# Designing a minibinder for L-2-amino-thiazoline-4-carboxylic acid hydrolase

Target, L-2-amino-thiazoline-4-carboxylic acid hydrolase from Blautia: MHEIHYILLFHHPLHIPAMRISNHIDTMHTLHFSNVSFHHSPYDANKKSGMARIAKMMHKDAAWLEVHPQYKAYSWDFHFDEMKHEDGFYYHFTQCPLNTFARKEGYLEVLPIMCDIDYKTAALMHAKLYRDHTLAGSGEVCDYWFVGDKVENPK

Starting minibinder: MEDKEFIVKTKNNEFILKVKDGVLYIYDVRKDKLLVETKDFGKYEVYPENLLFYLFMVNSGSLIKKQ

Folding the sequences together gives this model.
Amino acid sequence: MHEIHYILLFHHPLHIPAMRISNHIDTMHTLHFSNVSFHHSPYDANKKSGMARIAKMMHKDAAWLEVHPQYKAYSWDFHFDEMKHEDGFYYHFTQCPLNTFARKEGYLEVLPIMCDIDYKTAALMHAKLYRDHTLAGSGEVCDYWFVGDKVENPK
Amino acid sequence: MEDKEFIVKTKNNEFILKVKDGVLYIYDVRKDKLLVETKDFGKYEVYPENLLFYLFMVNSGSLIKKQ
Repeated sequence: MHEIHYILLFHHPLHIPAMRISNHIDTMHTLHFSNVSFHHSPYDANKKSGMARIAKMMHKDAAWLEVHPQYKAYSWDFHFDEMKHEDGFYYHFTQCPLNTFARKEGYLEVLPIMCDIDYKTAALMHAKLYRDHTLAGSGEVCDYWFVGDKVENPK
Repeated sequence: MEDKEFIVKTKNNEFILKVKDGVLYIYDVRKDKLLVETKDFGKYEVYPENLLFYLFMVNSGSLIKKQ
């Protein structure tokens, strides 16, 4: 380990001029920072309007990708299996750009830190997240089911 | 923005996450490689998980580099 003196002081102009990829990414980023700032999500999953707004934003992001296919490789491939559950909002995906990077670089041990942000995001919007599989774990799918936290015995 | 430093260590990985004078540095100790050096980072709240999130987003290709 040579960590003590290994600080590269080169100015490197890797500043990313703008994030253009997805409103979903911006929403997760905002909710994560709001969780650390500690008071609200603008969404309430126990209200029909709150859950519908979340669903609408995700469908908008997916529609945007369909007309900008050059960004698909850098994005999640959301599938919105609306008939899967009676309660809440469900989707799955089989591509995650964070998982792709983690597998390429050998950072799978750190990837769950990113995946666990979604539980914090759920709590901020007054939801429980049910997730049986992750790409980090099984390698095949992430299945996400959000339900308002006041719903008993969700189906 | 206040200078901050975090060390993230797992079985097979070790990262140093540092903000100094508004510059974000993320260093992979075991690869001996600077992964991120980002100027003007002072607008972001800094915690280990959001710095790691930034690392993953920048290097996953989810951010589009303008040229």

Nothing here was measured: all structures and effects on binding are computational predictions.

## The binder's helix and nearby loops

With E49D/F53Q, the first trial, predicted affinity rose. In a new pose, binder helix residue D49 kept the salt bridge to target K120 and added packing on I117. Q53 lay against target M114 and I117, whereas the phenylalanine had met L98 and M114. Smaller side chains may have let the helix settle differently, though neither replacement was tested alone. This design became the running best.

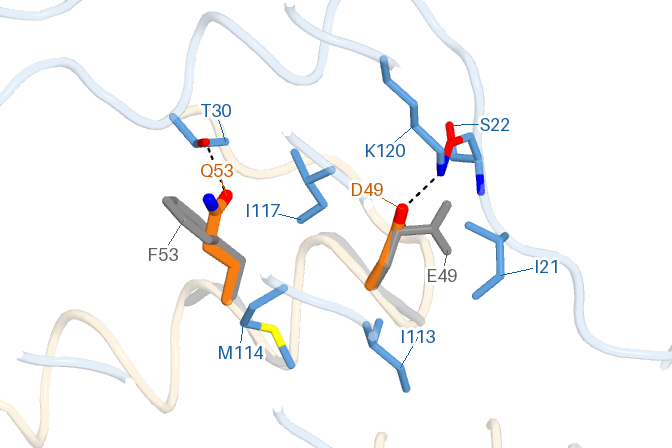
E49D/F53Q near target M114, I117 and K120, with old side chains gray, new ones orange and target residues blue. The close-ups each come from a single predicted structure, whose polar contacts are dashed; the description keeps to bonds found in a majority of the models.

K31N/E45K, the second trial, was a neutral change in predicted binding and was not kept. Binder loop residue 31 lost its salt bridge and hydrogen bond to target E105 and its packing on Y107, while K45, in another loop, only grazed target H24. The lysine's contacts were either dispensable or offset by new ones elsewhere.

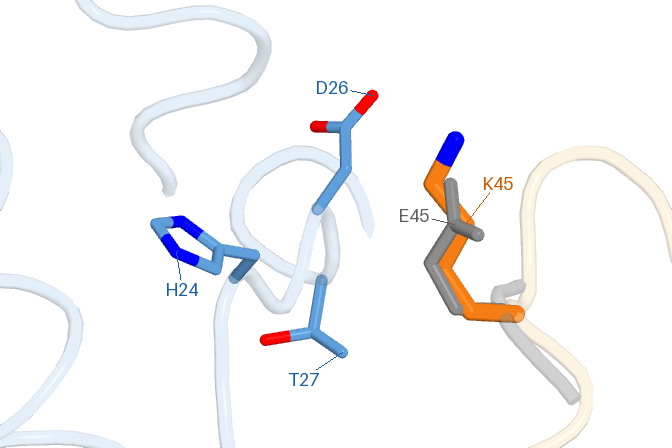
E45K beside target H24, D26 and T27.

The predicted effect of Q53L/F56I in trial 3 was strongly unfavorable, and the pair was dropped. Binder helix residue F56 had spread across target L98, F101, A102, Y107, L111 and M114. Isoleucine reached only L98, F101 and M114, and L53 lost target I117. A short, branched side chain probably covered this hydrophobic patch less well than a ring.

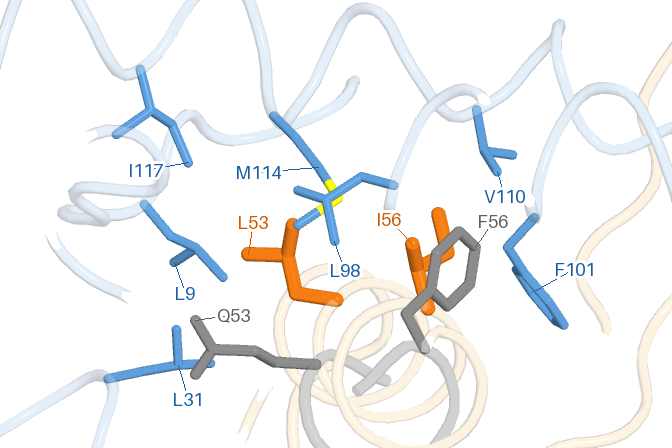
Q53L/F56I among target L98, F101, M114 and I117.

In trial 4, I7M/N59M was neutral for predicted affinity and was set aside. Binder strand residue 7 gave up a faint touch on target I7 and L9. On the binder's helix, M59 packed on target F101 as asparagine had, so the greasier side chain found no new partner.

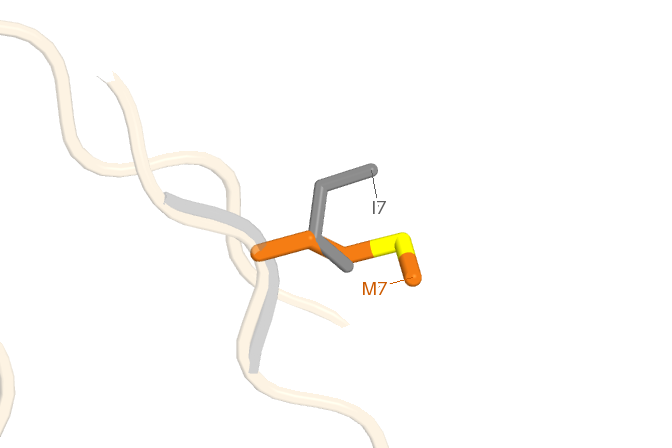
I7M, with no target residue close enough to be drawn.

With K9H/F56M in trial 5, predicted affinity fell, leaving the running best unchanged. Binder strand residue 9 lost a backbone hydrogen bond to target H5. The flexible M56 retained much of the hydrophobic patch and added target V110, but missed A102 and Y107. Either loss could have mattered.

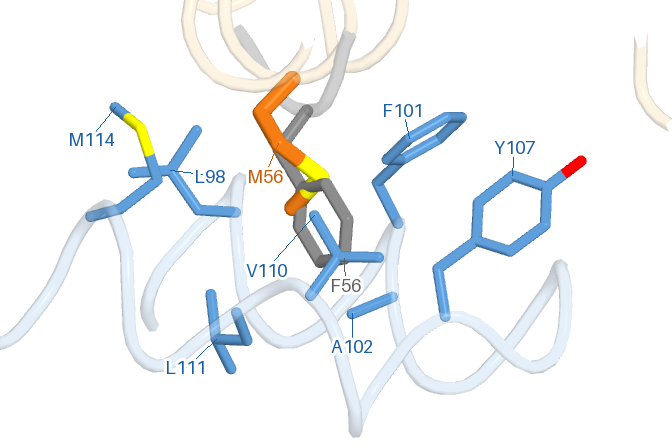
F56M among target L98, F101, A102, Y107 and M114.

Trial 6, N59I/L63I, was a large predicted setback and was discarded. Binder I59 added target Y107 to its packing on F101, and loop residue 63 had no stable contact before or after. Those contacts did not explain the drop, but the binder adopted a different pose.

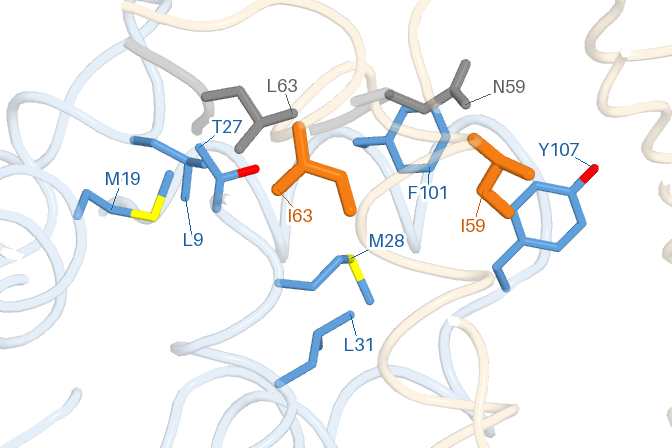
N59I/L63I, shown with target M19, F101 and Y107.

In trial 7, the computed effect of Y47S/F56I was unfavorable, and it was not retained. Binder loop residue 47 made no lasting target contact in either form. I56 gained target I113 but again missed A102 and Y107. As in trial 3, binder F15 came off target V110 and binder L52 off M114, suggesting that the change at 56 unsettled other contacts.

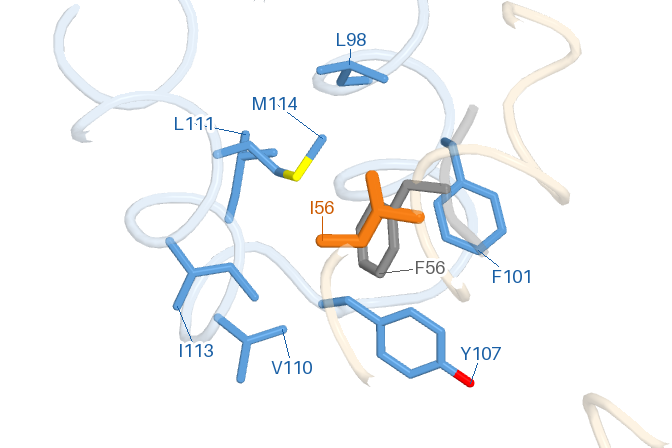
F56I among target L98, F101, Y107, I113 and M114.

## The rim of the interface

The K43N/L55A replacements of trial 8 enhanced predicted affinity and joined the running best. Binder loop residue 43 moved from brushing target D26 to brushing R20 and I21, while helix residue 55 had no steady target contact either way. As the pose shifted, binder S62 gained a hydrogen bond to the backbone of target Y74, S60 traded target P97 for F101, and F56 left L111. The benefit therefore seemed indirect and could not be assigned to either replacement.

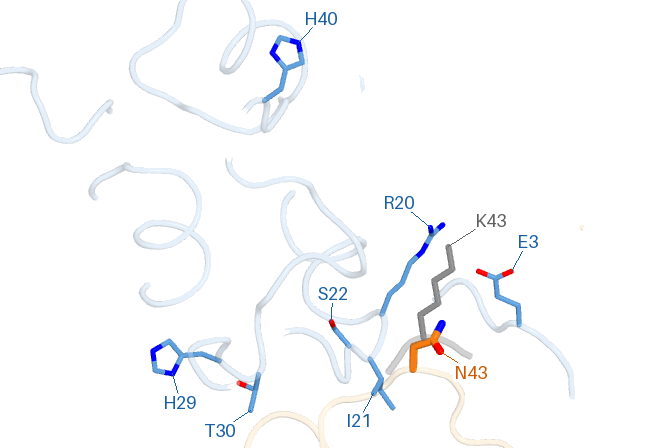
K43N near target R20, I21 and S22.

With F41L/E45V in trial 9, predicted affinity stayed about where it was, and so did not alter the running best. Both binder loop positions were marginal: L41 just reached target L31, and V45 lost a slight contact with I21. Binder S62 lost its new hydrogen bond without evident cost.

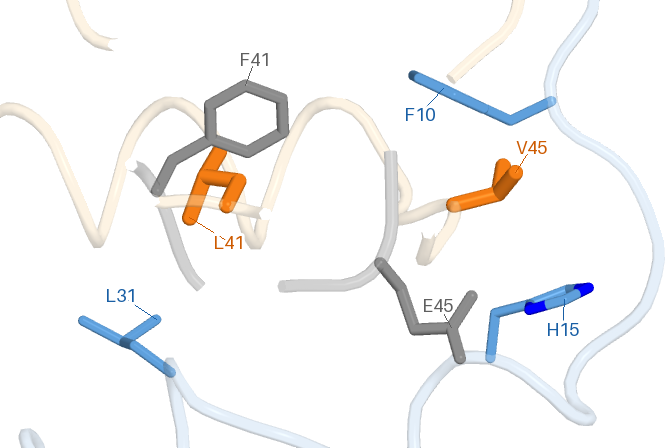
F41L/E45V, shown with target F10, H15 and L31.

Trial 10, N13Q/E45A, amounted to a neutral change in the prediction and was not carried forward. The longer Q13, in a binder loop, kept the hydrogen bond to the backbone of target G106 and the packing on Y107, and also reached V110 and E109. A45 lost its light touch on target I21. Extra contacts did not guarantee a gain.

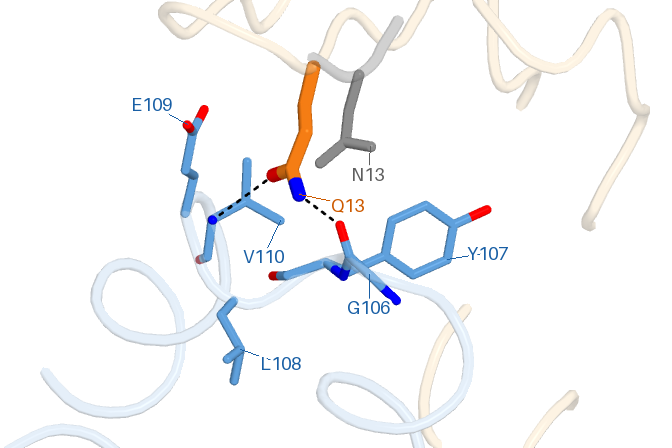
N13Q beside target G106, Y107, E109 and V110.

## The helix face against target F101 and M114

The effect of F56V/N59Y in trial 11 was unfavorable for predicted binding, so it was dropped. In a different pose, binder V56 met target P97, L98 and F101 but lost A102, Y107 and M114. Y59 packed only on target F101, like the asparagine before it. A ring further along the helix apparently could not stand in for the one removed.

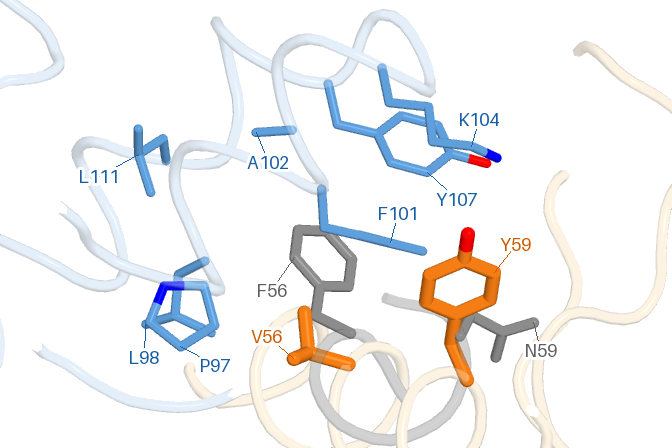
F56V/N59Y near target P97, L98, F101, A102 and Y107.

In trial 12, F56I/G61P sharply reduced predicted affinity and was discarded. The pose changed, and binder I56 touched target F101, V110 and M114, once more without A102 or Y107. P61, just past the binder's helix, packed on target Y74 and F101, where glycine had merely skimmed Y74. Proline's rigid backbone may have added to the cost.

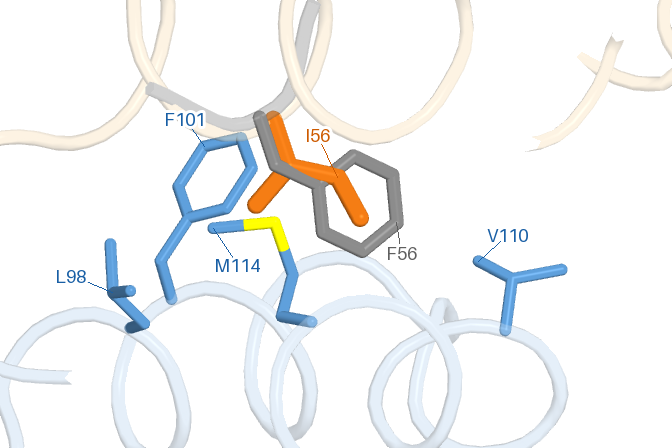
F56I with target L98, F101, V110 and M114.

With L52T/S60N in trial 13, predicted affinity fell steeply, and the running best stood. Binder helix residues L52 and S60 had rested on target M114 and F101, respectively. The variant could not be placed reliably, so its contacts were unknown. Losing a hydrophobic side chain at 52 and crowding position 60 were both plausible causes.

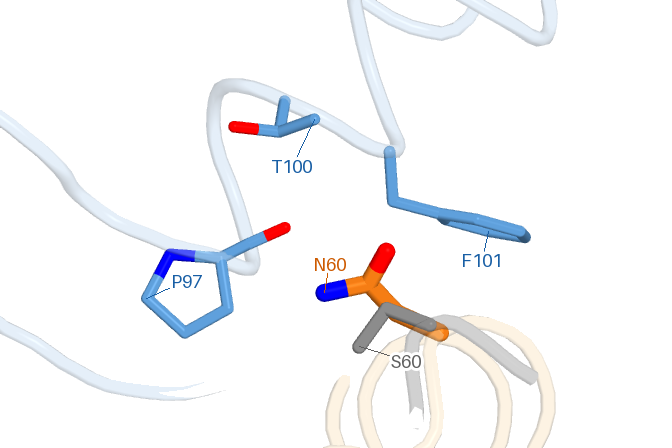
S60N near target P97, T100 and F101, in an uncertain pose.

## The binder's flanking loops and tail

N43S/E45R, trial 14, came out as a neutral change in predicted binding and was not kept. Binder S43 still brushed target R20, and R45 brushed S22 and H24 instead of I21. Even a charge reversal seemed to matter little at this loosely engaged edge.

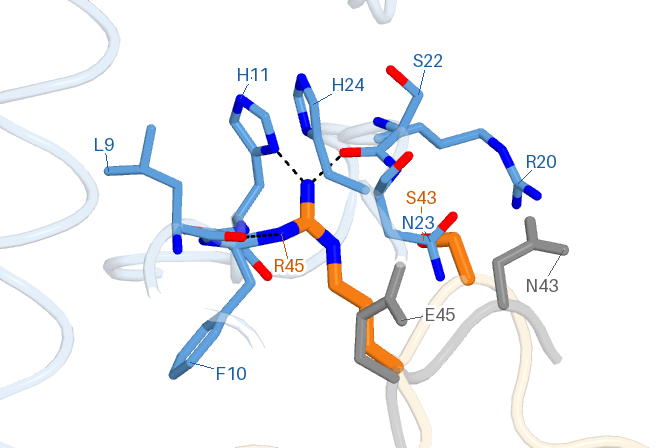
N43S/E45R near target R20, S22 and H24.

In trial 15, the modelled effect of Y47N/K66L was unfavorable, and the pair was dropped. K66, in the binder's tail, had formed a salt bridge with target D61 and packed on W64; leucine did neither. The lost charge was a likely cause. However, both replacements of binder Y47 came in weaker designs, so it may have had a structural role despite lacking steady target contact.

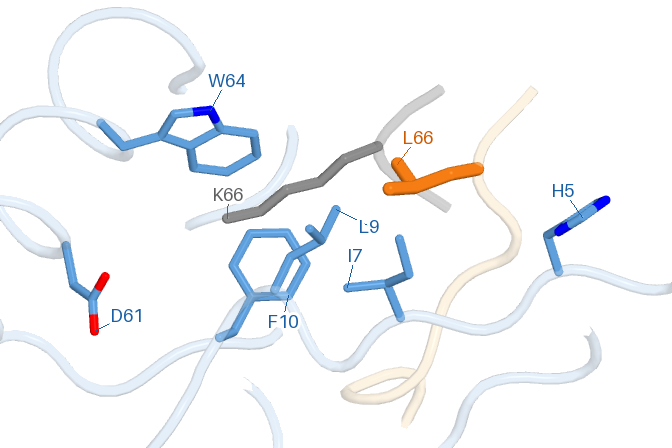
K66L near target D61 and W64.

The N12Y/E45K replacements of trial 16 were neutral for predicted affinity and were not adopted. Binder loop residue 12 lost its side-chain hydrogen bond to target E109 but kept the backbone bond and packing, which may have sufficed. K45 lost the faint contact with target I21.

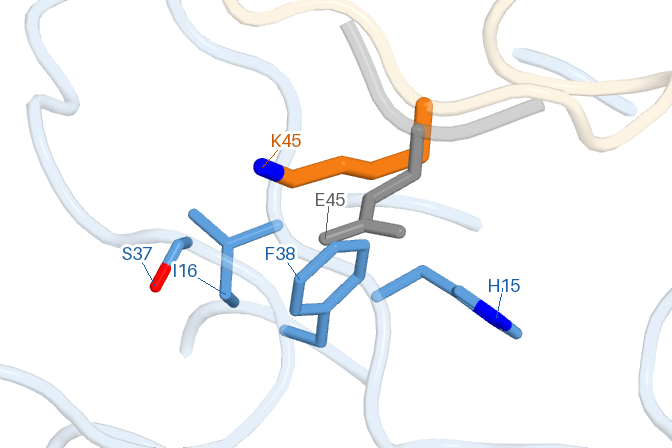
E45K, shown with target H15, I16, S37 and F38.

## The whole interface

The best design carried K43N/E49D/F53Q/L55A. It was predicted to bind far better than the start, with a confidently modelled interface.

Final minibinder: MEDKEFIVKTKNNEFILKVKDGVLYIYDVRKDKLLVETKDFGNYEVYPDNLLQYAFMVNSGSLIKKQ

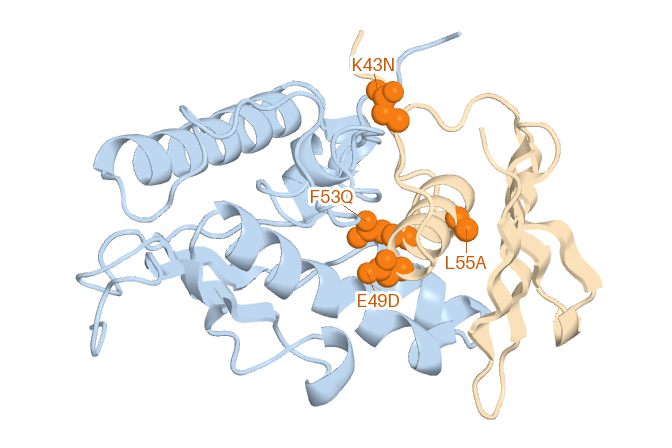
The final complex, with the target pale blue, the binder pale orange and side chains that differ from the start as orange spheres.

The predictions favored a binder helix laid across the target's hydrophobic patch, with phenylalanine at 56 against target F101, A102, Y107 and M114. Every design with isoleucine, methionine or valine there lost A102 and Y107 and fared worse, although each carried a second replacement. Around that ring, the favored binder residues were leucine at 52 on target M114, methionine at 57 on W76 and L98, and a small serine at 60 on F101. Aspartate at 49, paired with target K120, was favored together with glutamine at 53, as was alanine at 55 together with asparagine at 43.

Beyond the helix, binder F15, D28 and L35 gathered around target Y107, and binder T10, N12 and N13 hydrogen-bonded to target E109 or G106. The predictions also favored keeping binder lysine 66 opposite target D61. Binder position 45 accepted varied side chains, and the replacements tried at 12, 13 and 31 were tolerated without predicted gain.

Above all, the predictions argued against removing the ring at binder position 56. Less certainly, since all came in pairs, they cautioned against threonine at 52, asparagine at 60, isoleucine or tyrosine at 59, proline at 61, isoleucine at 63, and giving up K9, Y47 or K66.